Researcher: The target is an ECF-subfamily RNA polymerase sigma-70 factor from Paenibacillus: MKGTAVPSEKNEMRDASKSLSFGEKTEILKRYEAFSYQIAHYLLQEERAAQSAAEGALLELYRSEEFFRLTAIQKGEYVRKVSMKHALLVRRQADTSRMRA

The starting nanobody, numbered sequentially along its chain, is: QVQLQESGGGLVQAGGSLRLSCAASGTDISYKPMGWYRQAPGKEREFVAAITSTGVTVYADSVKGRFTISRDNAKNTVYLQMNSLKPEDTAVYYCAVIRLRYSFTLAADYWGQGTQVTVSS

Backbone model:
């Protein structure tokens, strides 16, 4: 159970009137990389598929202004939801490819 | 071996449209991010667009709103729809299998041979 914890920073909530730079966003997303991968891997049980899902999830999070306004706890839950969504998408795409192959 | 074959390039008047295709063989692109790059004469190769395996897209600022990247995993093919073309879009366009890094710096694992797009004024 004592594995990688959900990223939780006790950073102050950023002012909603102030947008983050590219570098600030990517630094935040790096903190969630392992967590996103772990969620996807739990669901897919395959490394390449999990990496694929995590890539999609993190890019979606990068594009979401809402995500960056959340507290650290809220960010963790948001990452979980988005990562699960992308894992499902990867699985569906794999099923479609296998059926046509 | 991995091969990427672009097609659909040509000569088009400014304001026109083209659709590029990139057919992959030797690898299944279903789990791979894919991208388009371009290189104008005398310039460095530059990023145009990328799409993840799950359909999330990113575009260079110079093409946002005009270009659309898409993929058809069943056909192992990636597309670039180019609308409202400008003379500055003139370049050789390359398809690539990429890795999307968290710094959003892109690294290509494989390149296609390229297809020429020429936009006349």

Modeller: All structures and outcomes here are computed predictions, with no experiment to confirm them.

Researcher: The first design changes binder Tyr31 to Ser and Leu100 to Asn. Tyr31 lies against the target's Arg48, Ala49, Ser52, Val90 and Ala94, and Leu100 against its Leu59. What happens?

Modeller: The pair is predicted to be harmful, so we keep the starting design. No reliable pose emerges, perhaps because both substitutions remove packing surface.

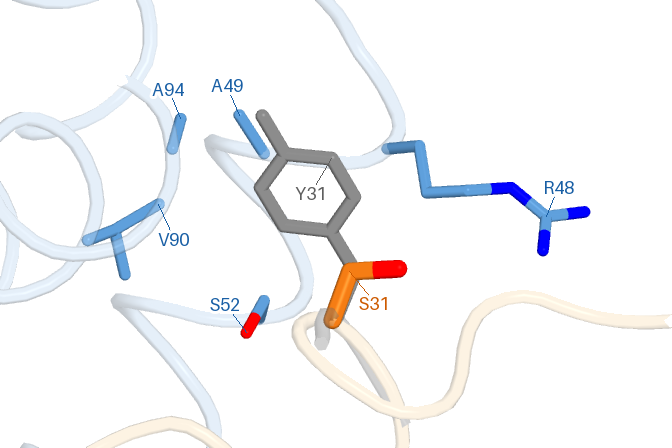
Tyr31 to Ser on the earlier pose near target Arg48 and Val90, with the old side chain gray, the new orange and target residues blue. In every panel, a dashed line is a polar contact in that particular model; the text counts only contacts that most of the models share.

Researcher: Binder Ser53 hydrogen-bonds to target Ser52 and, through backbone, Gln93. What about Ser53 to Met?

Modeller: That is predicted to be harmful. The binder's placement becomes uncertain; methionine may be too long here.

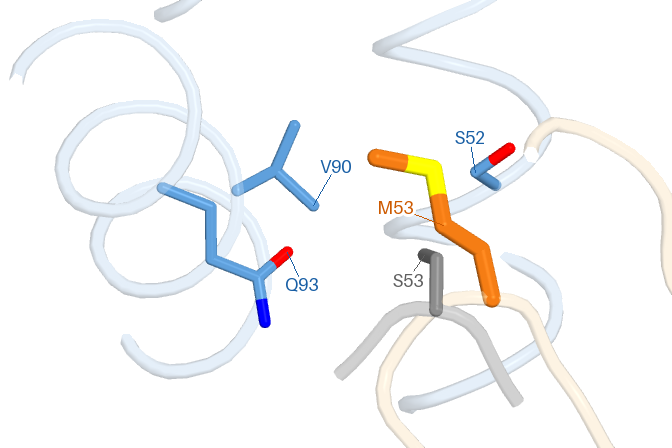
Ser53 to Met beside target Ser52, Val90 and Gln93.

Researcher: And Ser53 to Glu, replacing the same hydrogen-bonding serine?

Modeller: Also harmful in the prediction, again without a dependable pose. Polarity alone apparently cannot replace a small side chain.

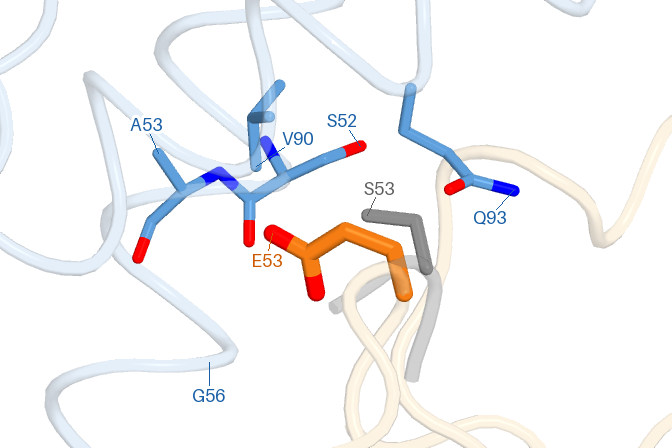
Ser53 to Glu beside target Ser52 and Gln93.

Researcher: In CDR3, Tyr102 rests on target Glu33, while Thr105 has no steady partner. How do Tyr102 to Ser and Thr105 to Leu fare?

Modeller: They are predicted to be helpful and enter the working design. The pose shifts: Ser102 grazes target Lys30 and Glu33, and Leu105 meets target Thr26 and Tyr62. That added packing may contribute, though neither substitution is isolated.

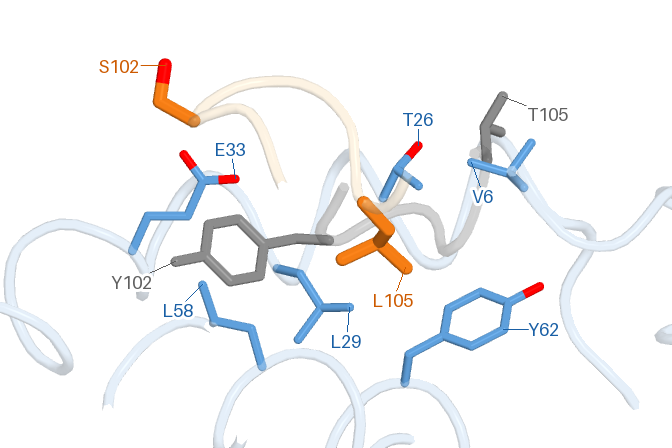
Tyr102 to Ser and Thr105 to Leu on the new pose, near target Thr26, Glu33 and Tyr62.

Researcher: In CDR2, Thr52 sits against target Gly56 and Leu59. What does Thr52 to Ser do?

Modeller: It is predicted to be very helpful, and we keep it. Serine only brushes those residues, but the pose shifts, bringing binder Val58, Phe104 and Leu106 onto target Tyr62, Thr26 and Phe22, respectively. Binder Tyr31 and Ser53 lose some contacts. Removing a methyl group may let the loops settle better against the helices.

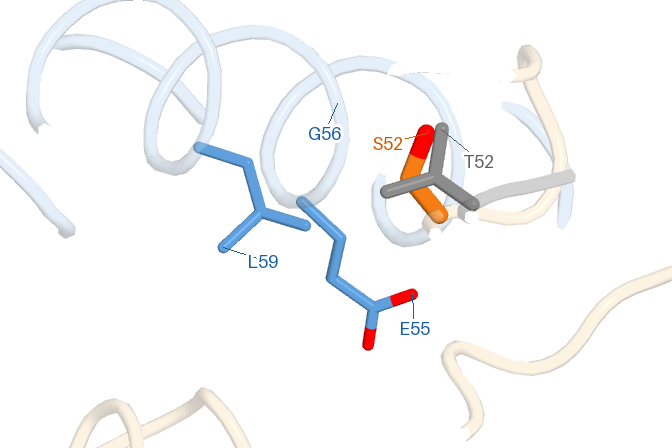
Thr52 to Ser facing target Gly56 and Leu59.

Researcher: Binder Thr54 hydrogen-bonds to target His86. Suppose we change Thr54 to Val?

Modeller: The predicted effect is harmful. Valine scarcely reaches target His86, Val90 and Gln93. Its shape resembles threonine's, so the missing hydroxyl is the likely cause.

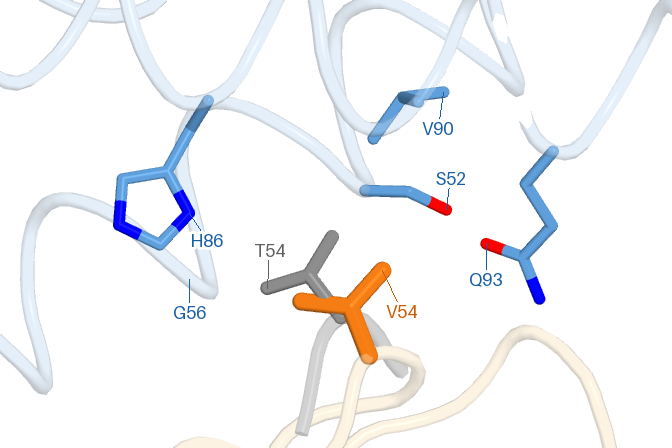
Thr54 to Val near target His86, Val90 and Gln93.

Researcher: What about Arg101 to Val with Phe104 to Tyr? Binder Arg101 grazes the target's Glu33 and Gln51, while Phe104 nestles among its Thr26, Leu29, Leu58, Leu59 and Tyr62.

Modeller: Together they are predicted to be very harmful. Val101 still grazes target Glu33, but Tyr104 holds no stable contact. The largely hydrophobic patch may reject a hydroxyl, although losing arginine could also matter.

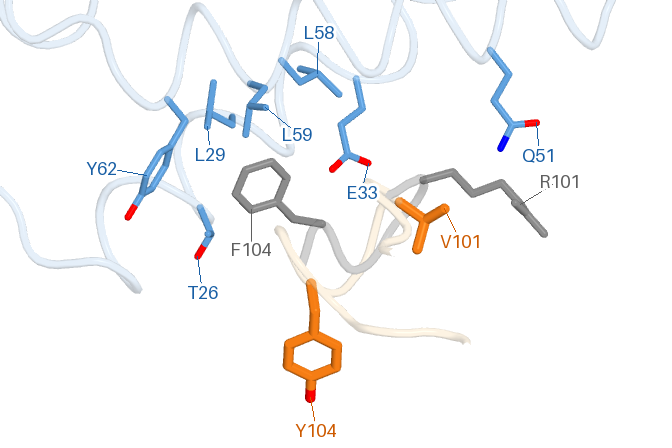
Phe104 to Tyr and Arg101 to Val near target Leu29, Glu33 and Leu58.

Researcher: Binder Ser52 lightly touches target Gly56 and Leu59. How does Ser52 to Phe compare?

Modeller: Very harmful, by prediction, with no trustworthy pose. A ring probably cannot fit this close to the helix.

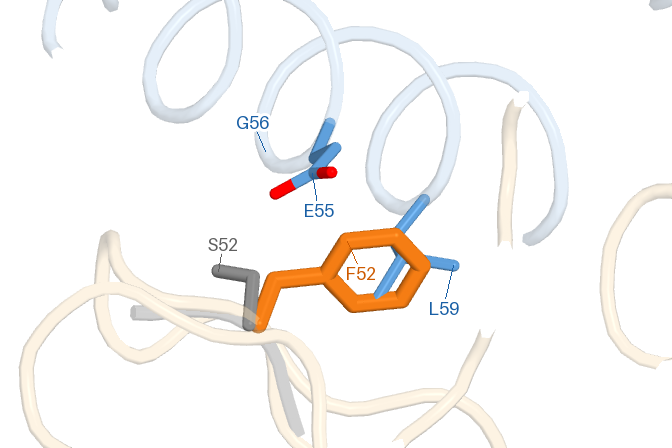
Ser52 to Phe on the earlier pose, facing target Gly56 and Leu59.

Researcher: Next come Ser53 to Phe and Val58 to Ile. Binder Ser53 now skims the target's Ser52 and Gln93, and Val58 leans on its Leu59, Tyr62 and Arg63.

Modeller: This combination is predicted to be very harmful. Ile58 keeps the same partners and Phe53 presses against target Ser52, Val90 and Gln93, so the contacts don't explain the loss.

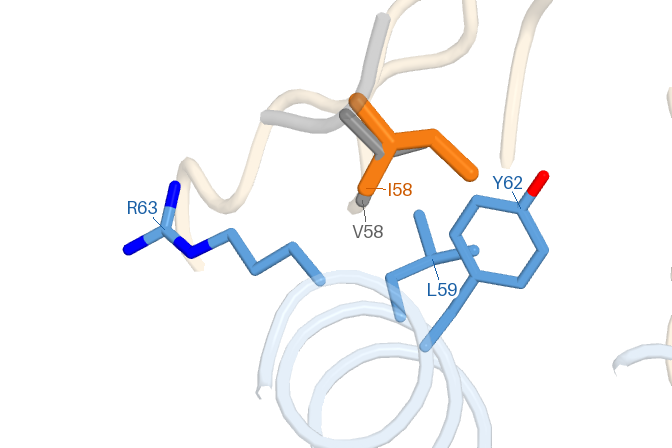
Val58 to Ile beside target Leu59, Tyr62 and Arg63.

Researcher: In CDR3, Leu106 contacts target Phe22. What follows from Leu106 to Arg?

Modeller: It is predicted to be helpful and joins the working design. Arginine retains target Phe22, adds Thr26 and forms a salt bridge with Glu27. This partly polar surface seems to suit a polar side chain.

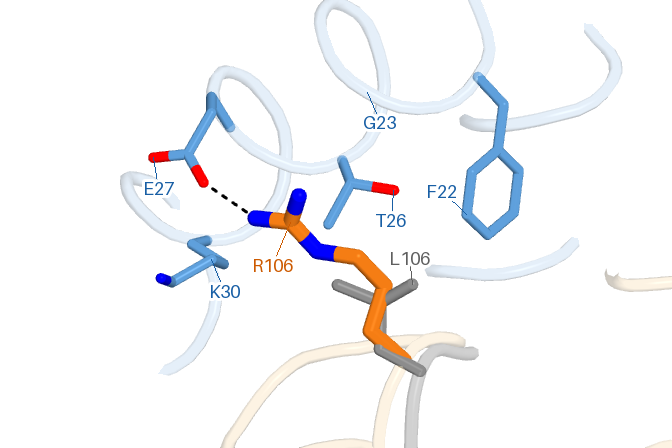
Leu106 to Arg near target Phe22, Thr26 and Glu27.

Researcher: And Ser52 to Tyr with Thr57 to Ala? Binder Ser52 brushes the target's Glu55, Gly56 and Leu59; Thr57 has a backbone hydrogen bond with its Arg63.

Modeller: The prediction is very harmful, and the pose is unresolved. Alanine can still bond through its backbone, so crowding by tyrosine is the likelier cause.

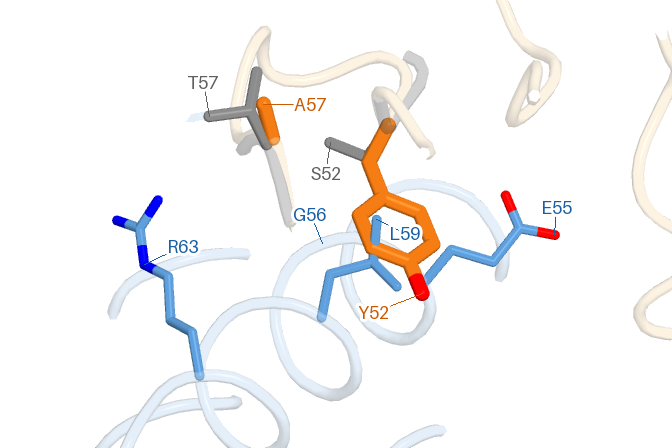
Ser52 to Tyr and Thr57 to Ala on the earlier pose, near target Gly56 and Arg63.

Researcher: Consider Thr54 to Tyr with Leu100 to Phe. Binder Thr54 now only skims the target's Ser52, Gly56, His86, Val90 and Gln93, while Leu100 rests on its Glu55 and Leu59.

Modeller: The pair is predicted to be helpful, so both carry forward. Tyr54 packs against the residues threonine skimmed and hydrogen-bonds to target His86. Phe100 lies against target Glu33, Ala54, Glu55 and Leu58. Both rings plausibly fill spare room, though their shares cannot be separated.

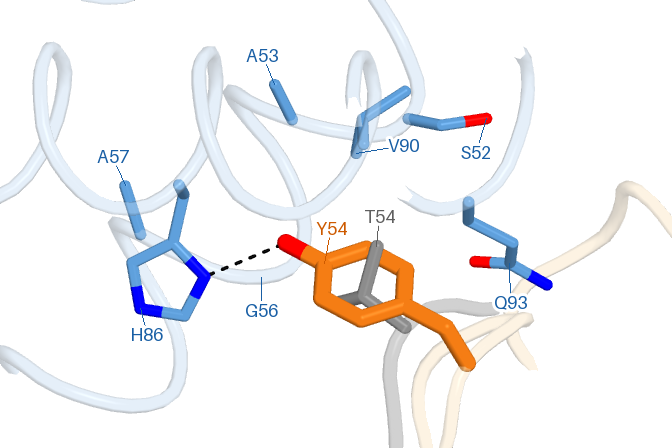
Thr54 to Tyr among target Ser52, His86, Val90 and Gln93.

Researcher: Binder Phe104 still sits among target Thr26, Leu29, Leu58, Leu59 and Tyr62. What about Phe104 to Ser alone?

Modeller: That is predicted to be very harmful. No convincing pose remains, suggesting that the ring is a hydrophobic anchor.

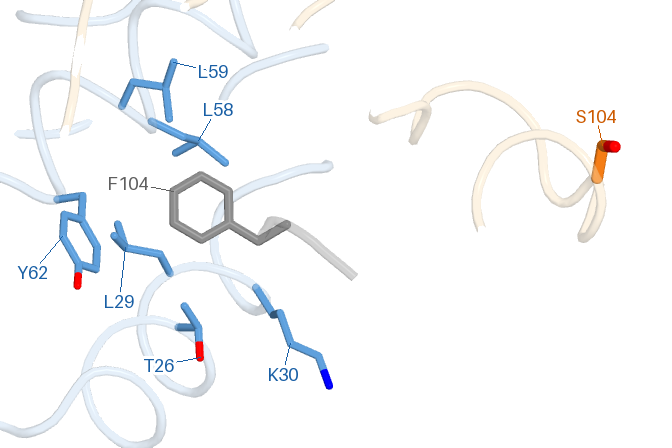
Phe104 to Ser on the earlier pose, near target Leu29, Leu58 and Tyr62.

Researcher: How about Ser103 to Trp with Arg106 to Ile? Binder Ser103 grazes the target's Lys30; Arg106 contacts its Phe22 and now hydrogen-bonds to its Thr26.

Modeller: They come out as harmful in the prediction. Trp103 finds no lasting partner, and Ile106 hardly reaches target Phe22. Losing the hydrogen bond may be part of the cost.

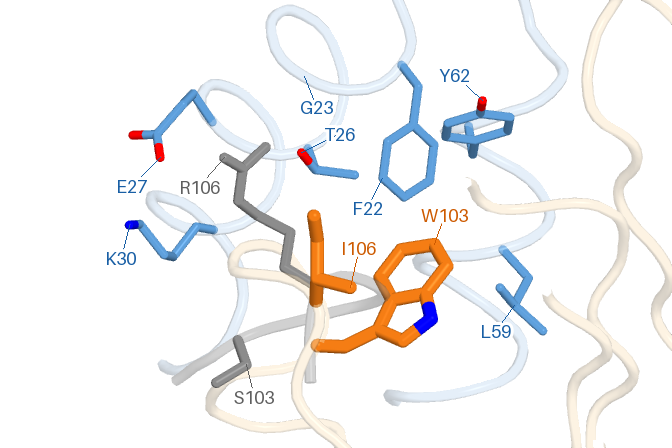
Arg106 to Ile and Ser103 to Trp near target Phe22, Thr26 and Lys30.

Researcher: Pro33, in CDR1, rests on the target's Glu55, and binder Val58 on its Leu59, Tyr62 and Arg63. What do Pro33 to Ser and Val58 to Phe do?

Modeller: They are predicted to be very harmful, leaving the placement uncertain. Serine might loosen the loop, phenylalanine might crowd the helix, or both.

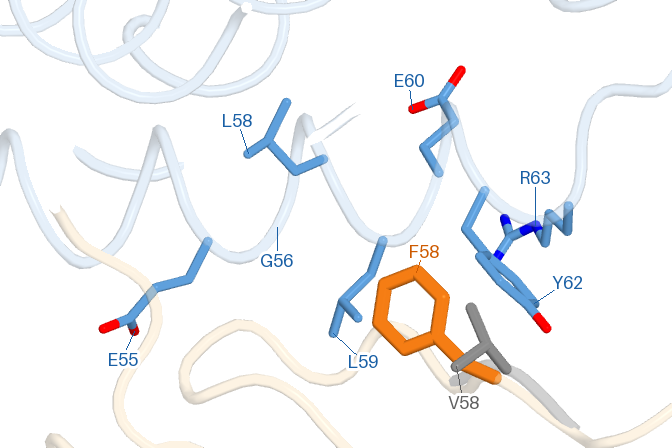
Val58 to Phe on the earlier pose, near target Leu59, Tyr62 and Arg63.

Researcher: And Ser52 to Gly with Ser103 to Gly? The first binder serine lightly touches target Gly56 and Leu59, the second target Lys30.

Modeller: These are predicted to be harmless, without a gain, so the working design stands. Binder residues 102 to 104 gain backbone hydrogen bonds with target Glu33, while Phe104 loses target Thr26 and Leu29. The changes may cancel.

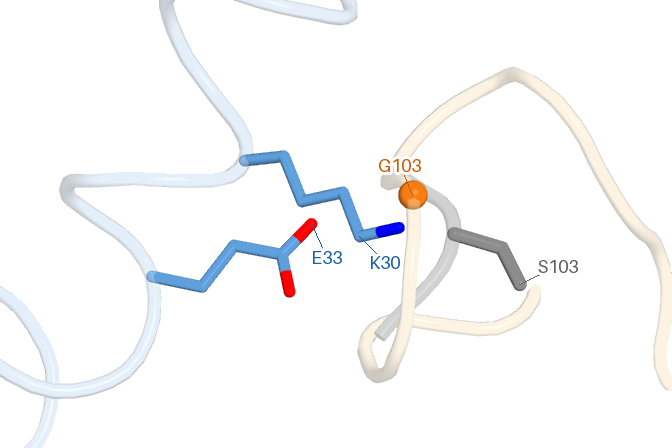
Ser103 to Gly beside target Lys30 and Glu33.

Researcher: Binder Arg106 lies against target Phe22 and bonds to Thr26. What of Arg106 to Asn?

Modeller: Harmless, the prediction says, but no better, so arginine stays. Asparagine keeps the hydrogen bond to target Thr26, suggesting that a polar contact matters more than charge.

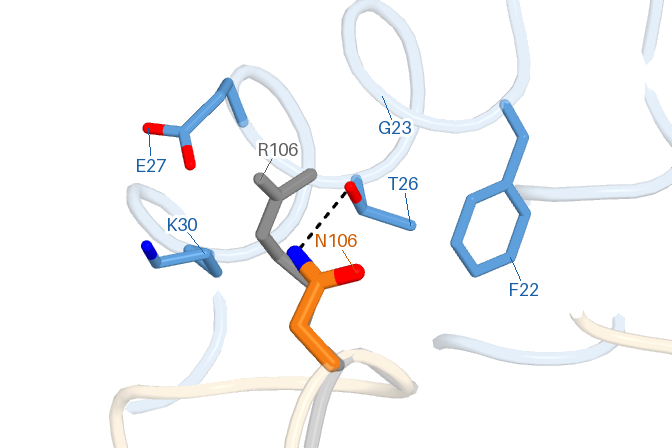
Arg106 to Asn near target Phe22, Thr26 and Glu27.

Researcher: Tyr59, in CDR2, just reaches target Tyr62. What happens with Tyr59 to Ala?

Modeller: It is predicted to be harmless, with no advantage to carry forward. Alanine makes no steady contact, so the ring probably contributes little to the interface.

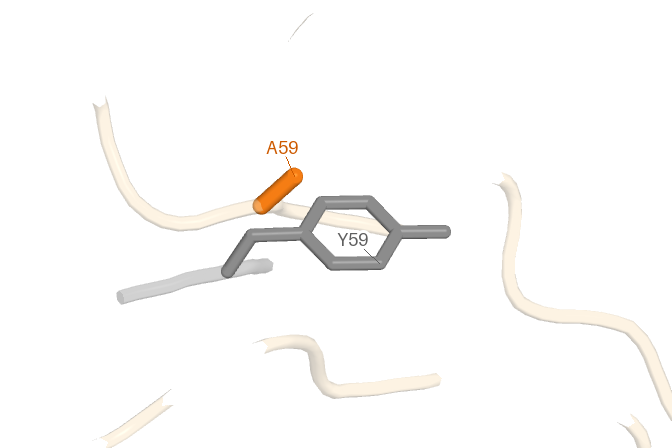
Tyr59 to Ala, with no target residue close enough to draw.

Researcher: What about Tyr54 to Val with Ser103 to Arg? Binder Tyr54 bonds to the target's His86 and contacts its Ser52, Gly56, Val90 and Gln93; Ser103 grazes its Lys30.

Modeller: That pair is predicted to be harmful. Val54 merely brushes target Val90 and Gln93, and Arg103 still only grazes target Lys30. Losing tyrosine's packing and hydrogen bond is the likelier explanation.

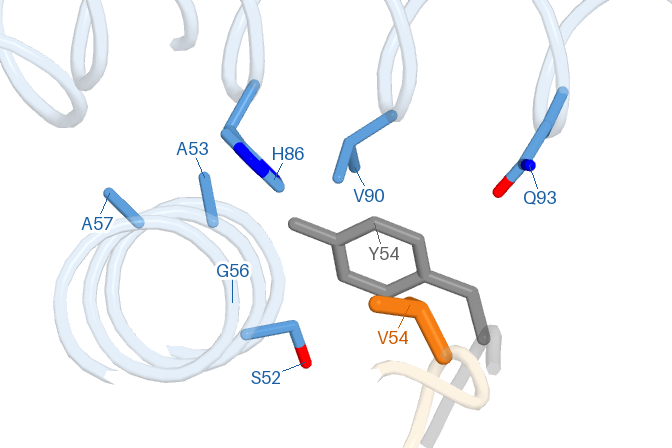
Tyr54 to Val near target His86, Val90 and Gln93.

Researcher: Which design is best overall?

Modeller: The working design carrying Thr52 to Ser, Thr54 to Tyr, Leu100 to Phe, Tyr102 to Ser, Thr105 to Leu and Leu106 to Arg. It is predicted to be far better than the start, with a confidently modelled interface: QVQLQESGGGLVQAGGSLRLSCAASGTDISYKPMGWYRQAPGKEREFVAAISSYGVTVYADSVKGRFTISRDNAKNTVYLQMNSLKPEDTAVYYCAVIRFRSSFLRAADYWGQGTQVTVSS

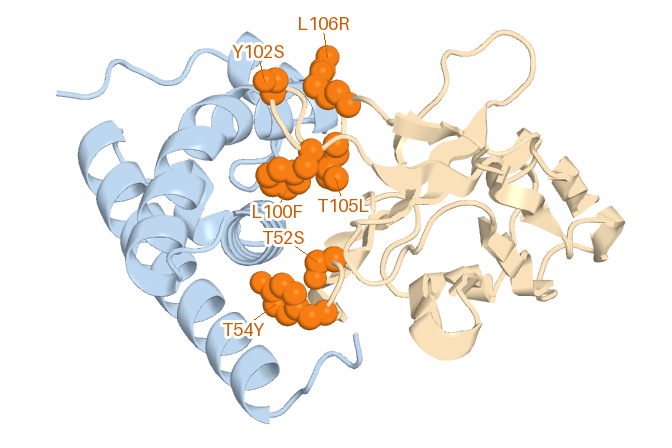
The final complex, with the target pale blue, the binder pale orange and side chains that differ from the start as orange spheres.

Researcher: What does this target want from a binder?

Modeller: In CDR3, the predictions favor phenylalanine at 104, in the target's hydrophobic patch around Leu29, Leu58, Leu59 and Tyr62, and a polar side chain at 106 that reaches target Thr26. Binder Phe100 and Leu105 add packing, though each is supported only as half of a pair.

In CDR2, they favor a very small residue at 52, facing target Gly56, and serine at 53. Position 54 suits a hydrogen-bonding partner for target His86, tyrosine in the best design. Binder Val56 and Val58 cover target Leu59, while CDR1's Tyr31 and Pro33 meet target Arg48 and Glu55.

The predictions argue against bulk at binder positions 52 and 53, valine at 54, a purely hydrophobic residue at 106, and shrinking or adding polarity to Phe104.